# Editing a minibinder against a Bacteroidota cyclic nucleotide-binding protein

The target is a cyclic nucleotide-binding domain-containing protein from Bacteroidota, possibly a single domain of it.

Target sequence: MDSDLHRTLSQLGRELSVKTLQTLIDVGDTVNRLYLIKEGGLVLNHVHPKTGEERAINFFIPGFHPIATAAEPYYLGTPSIYTLKAFTPTQLVELTKPDFDAFVNSSPWAAQMQDIGVRALLEKNTLRAMLISLSSLEMLQYLQEHYPAILQQVPSKYIADFLGISPQWLSKLKHQL

The site is mostly helical, with nonpolar side chains flanked by charged and aromatic ones. A 76-residue minibinder lays two helices against it.

Starting binder: SEREARKAQLRQKIAQLFARLATLNGQIATVAMQIKANEGDGKLVAALKKERFKLADQFHQTLKELDETKAELSAL

All structures here are computed, and every effect on binding is a prediction drawn from the modelled interface rather than a measurement. Each round edits the current lead, initially the starting binder, and is compared with it.

## The aromatic pair and the interface margins

Problem: Should F59W/H60R go forward into affinity maturation?

Solution: No; it is predicted to undermine binding severely. On binder helix 2, F59 rests against target E123 and T126, while H60 nestles among target Y142, H146 and Y147, hydrogen-bonding to Y142. The variant cannot be placed reliably, so its contacts are unknown. The larger side chains may not fit, but neither edit can be blamed alone.

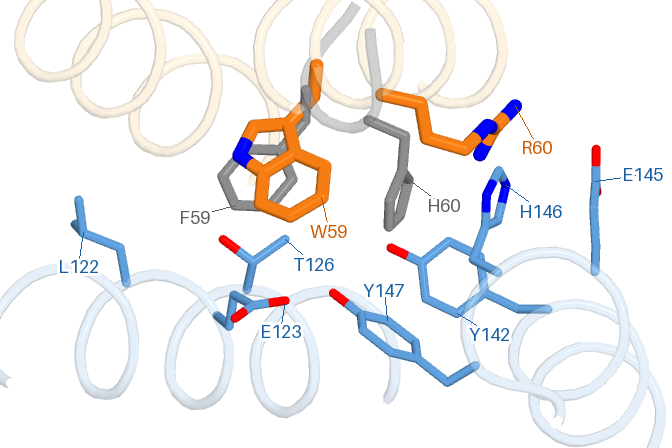
F59W/H60R is laid onto the earlier pose near target E123, T126, Y142, H146 and Y147, with old side chains gray, new ones orange and target residues blue. Only one of the repeated predictions is pictured each time, with dashes for its possible hydrogen bonds; the description keeps to bonds found in a majority of the models.

Problem: What verdict would you give A29S?

Solution: Neutral; predicted binding is about flat. Alanine and serine both merely graze target A129 from helix 1, and the added hydroxyl finds no target partner. The edit is set aside.

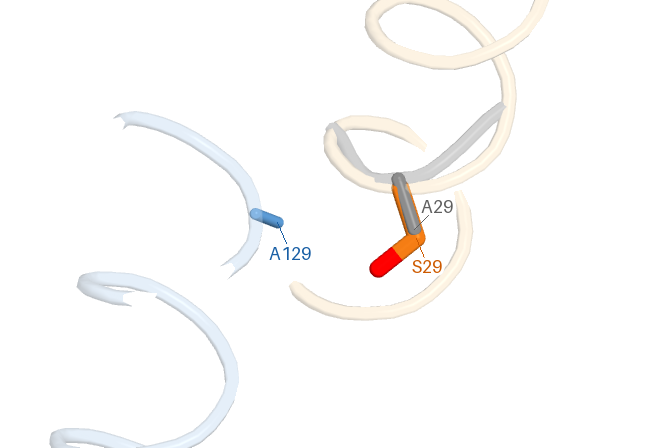
A29S is shown beside target A129.

Problem: Is A47K affinity-enhancing, affinity-reducing or affinity-neutral?

Solution: It is computed to be affinity-neutral. This helix 2 position makes no lasting target contact with either side chain, which probably explains why the added charge matters little. The starting binder remains the current lead.

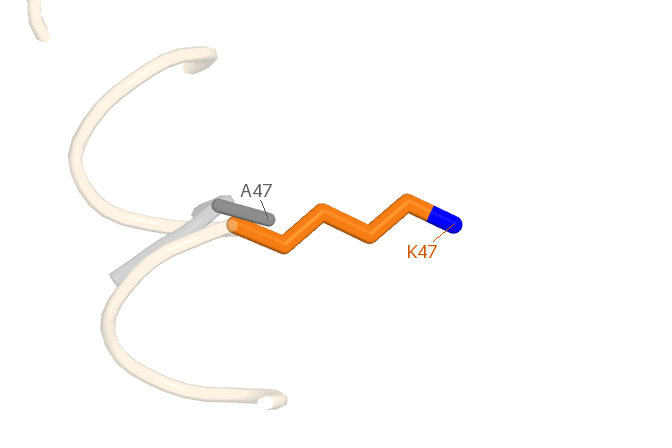
A47K is shown with no target residue close enough to draw.

## Helix 1 and the middle of the site

Problem: How will N25Q/D57H affect complex formation?

Solution: Complex formation is predicted to be favoured, and both edits are kept. On helix 1, N25 touches target L122 and hydrogen-bonds to T126. The longer Q25 gives up that bond but lies along target L122, N125 and T126, and binder I28 gains contact with T126. Position 57 on helix 2 stays off the target. Broader packing may explain the gain, though the edits are not tested separately.

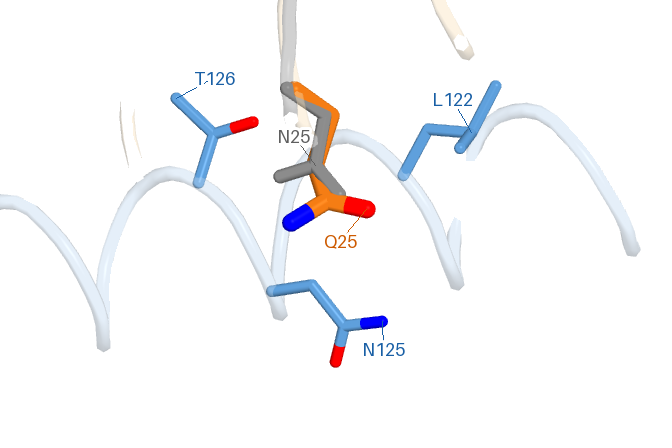
N25Q is shown with target L122, N125 and T126.

Problem: Should A29S/E51K join the current lead?

Solution: Yes; the pair is expected to boost binding and is carried forward. Binder position 29 still only brushes target A129, and position 51 on helix 2 has no persistent target contact with either charge. Binder A32 newly settles against A129, but the edited residues' own contacts do not explain the gain. A29S was neutral on an earlier design, which hints at a role for E51K without isolating it.

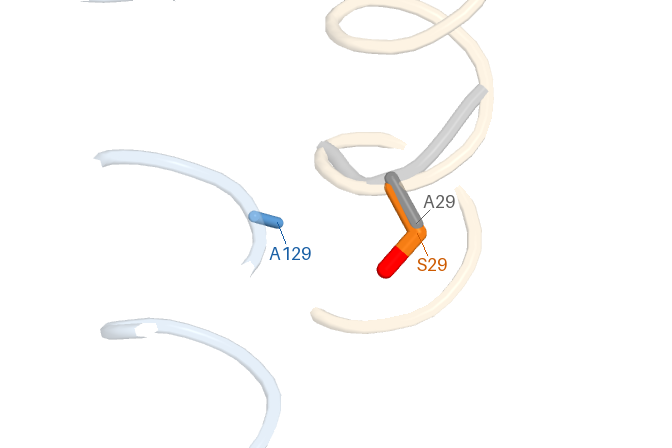
A29S is shown next to target A129.

Problem: What is your verdict on A22S?

Solution: Favourable; modelled binding goes up, and S22 enters the current lead. On helix 1, alanine sits against target L122, whereas the more polar serine only skims it. That lighter contact offers no clear reason for the improvement.

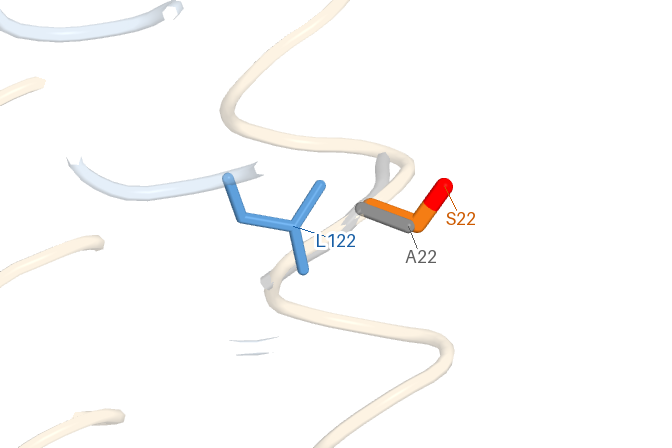
A22S is shown with target L122.

Problem: How would you categorise the effect of S22A/R52L on affinity?

Solution: It is predicted to be affinity-enhancing, and both edits are adopted. Binder position 22 returns to alanine, still just skimming target L122. On helix 2, R52 contacts target M130, S133 and L134, hydrogen-bonding to the side chain and backbone of S133. L52 surrenders those bonds but keeps M130 and L134. Meanwhile, binder I35 meets target S133, and binder K49 gains a salt bridge to target E138. Leucine plausibly suits this greasy patch better than a charged arginine, although the round does not isolate it.

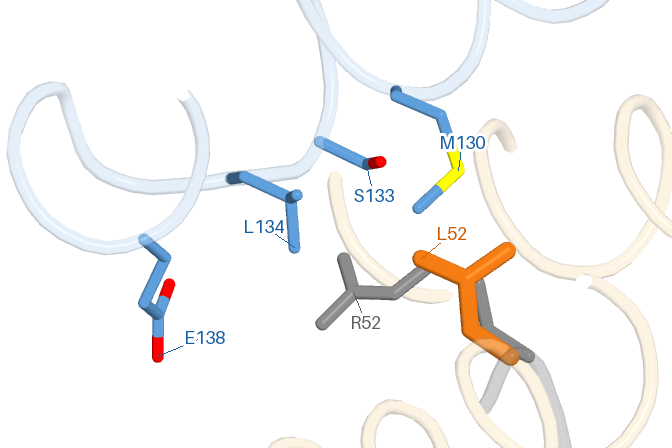
R52L is shown with target M130, S133, L134 and E138.

Problem: What do you predict for complex formation with A32H/I35T?

Solution: It is predicted to be strongly disfavoured, so the pair is dropped. On helix 1, A32 fits against target A129, and I35 against S133. H32 instead reaches target I132 and hydrogen-bonds to S133, which the shorter T35 scarcely meets. Binder I28 also loses target T126, and binder L52 loses L134. Added bulk at 32, reduced nonpolar surface at 35, or both may loosen the surrounding fit.

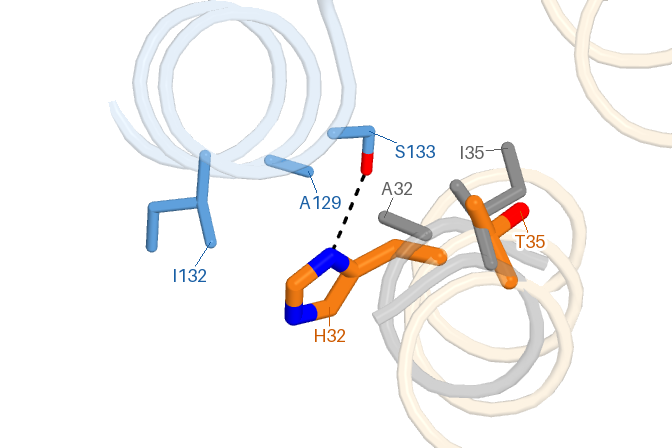
A32H/I35T is shown with target A129, I132 and S133.

## Along the face of helix 2

Problem: Does K49H/H60N belong in affinity maturation?

Solution: No; it is expected to weaken binding greatly. Binder K49 forms a salt bridge with target E138, whereas H49 only grazes S133 and E138. Binder N60 retains histidine's hydrogen bond to target Y142 and its contact with H146, but loses the packing against Y142 and Y147. Both the charge pair and the ring contacts may matter.

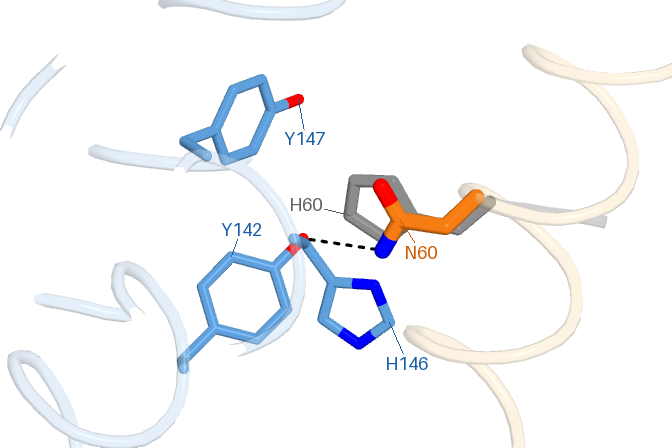
H60N is shown with target Y142, H146 and Y147.

Problem: How would you judge K49Y/D67W for binding the target?

Solution: Unfavourable; computed binding falls sharply, and the current lead stands. The edits remove the salt bridges from binder K49 to target E138 and from binder D67 to target R119. The binder adopts a different pose, with Y49 against target I132 and W67 lacking a stable partner. The two charge pairs may help hold helix 2 in register.

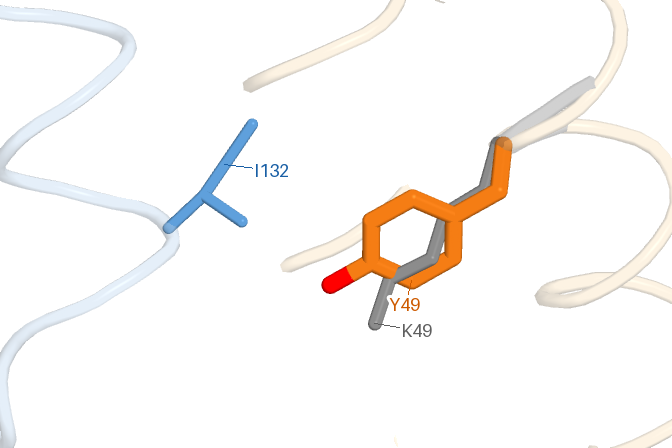
K49Y is shown near target I132, with the old binder laid onto the new pose.

Problem: Which affinity category fits H60M/D67E?

Solution: It is predicted to be strongly affinity-reducing, and is not kept. Binder E67 preserves the salt bridge to target R119. Binder M60 still touches target H146 and Y147, but loses both its packing and its hydrogen bond with Y142. Binder F53 and A56 pick up contact with Y142, apparently without compensating. Losing histidine's polar ring is a plausible cause, though the longer acid at 67 could contribute.

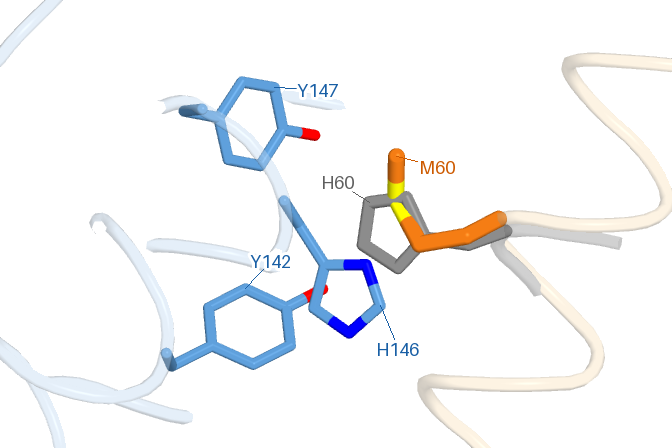
H60M is shown with target Y142, H146 and Y147.

Problem: What will A22V/L52M do to complex formation?

Solution: It is predicted to leave complex formation essentially unaffected. Binder V22 meets target L122 more fully than alanine does, and binder M52 covers target M130 and L134 as leucine does. That patch seems to accept either nonpolar side chain. The current lead keeps A22 and L52.

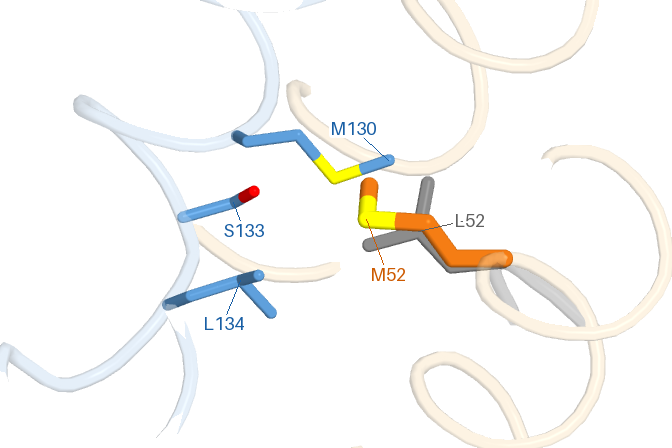
L52M is shown with target M130, S133 and L134.

Problem: Should L63E/L66R be carried forward?

Solution: No; modelled binding weakens. Binder L63 lies against the oppositely charged target residues R119 and E123. E63 forms a salt bridge with R119 but sits near the negative E123. Likewise, where binder L66 only brushes R119, R66 pairs with target D115 but brings its positive charge close to R119. Repulsion may offset both new bridges. Binder F18 also trades target D115 for L122, and binder F59 loses T126.

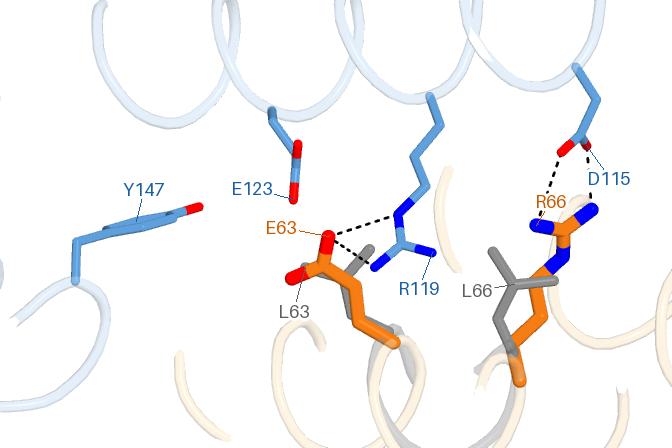
L63E/L66R is shown with target D115, R119, E123 and Y147.

Problem: What verdict does L63R earn?

Solution: Unfavourable; predicted binding goes down, so leucine stays. Binder R63 forms a salt bridge with target E123 and touches Y147, but approaches the positive R119, while binder F59 loses target L122. Either charge at 63 meets a like-charged neighbour, which suggests why uncharged leucine suits this spot.

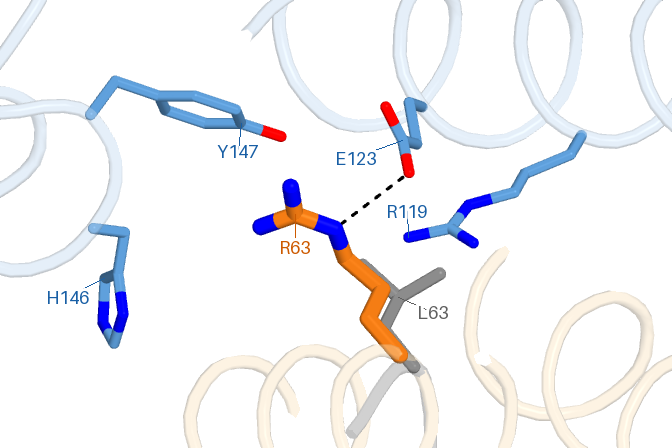
L63R is shown with target R119, E123, H146 and Y147.

Problem: Is K49H alone affinity-enhancing, affinity-reducing or affinity-neutral?

Solution: It is computed to be affinity-reducing, and lysine is retained. The shorter, mostly uncharged histidine loses the salt bridge to target E138 and makes only glancing contact with E138 and L134. This single edit supports a role for the bridge. The decline is smaller than with K49H/H60N, suggesting that H60N carries its own cost.

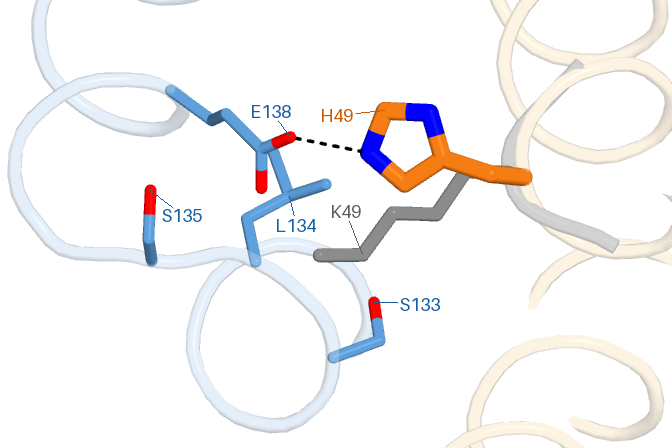
K49H is shown with target S133, L134, S135 and E138.

## The whole interface

The best design carries N25Q/A29S/E51K/R52L/D57H. It is predicted to bind far better than the starting binder, and its interface is modelled with confidence.

Final binder: SEREARKAQLRQKIAQLFARLATLQGQISTVAMQIKANEGDGKLVAALKKKLFKLAHQFHQTLKELDETKAELSAL

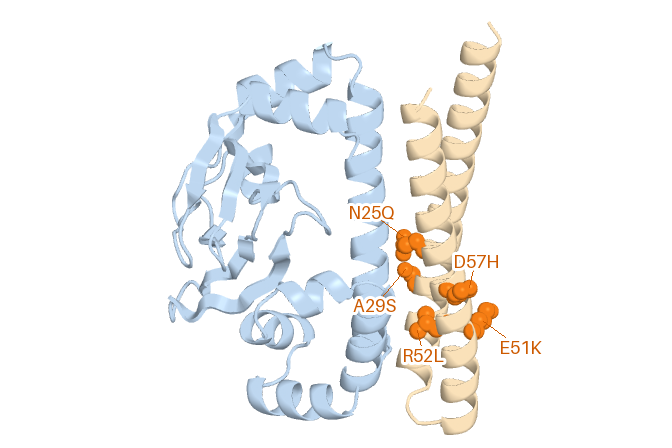
The final complex shows the target in pale blue and the binder in pale orange, with side chains that differ from the start as orange spheres.

On binder helix 1, the predictions favour close packing: F18 against target D115, V118 and R119, Q25 along L122 and N125, I28 on T126, a small A32 at A129, and I35 at S133.

On binder helix 2, they favour leucine or methionine at 52, beside F53, over target M130 and L134. They also favour F59 against target L122, E123 and T126, histidine at 60 to both pack and hydrogen-bond with target Y142, and uncharged leucine at 63. Charged binder residues complete the interface, with K49, D67 and K70 pairing with target E138, R119 and D115, respectively.

The predictions argue against placing a charge at binder position 63 or giving up the salt bridge at 49. With less certainty, because the edits come in pairs, they also discourage replacing H60 or D67, enlarging A32 or F59, and shortening I35.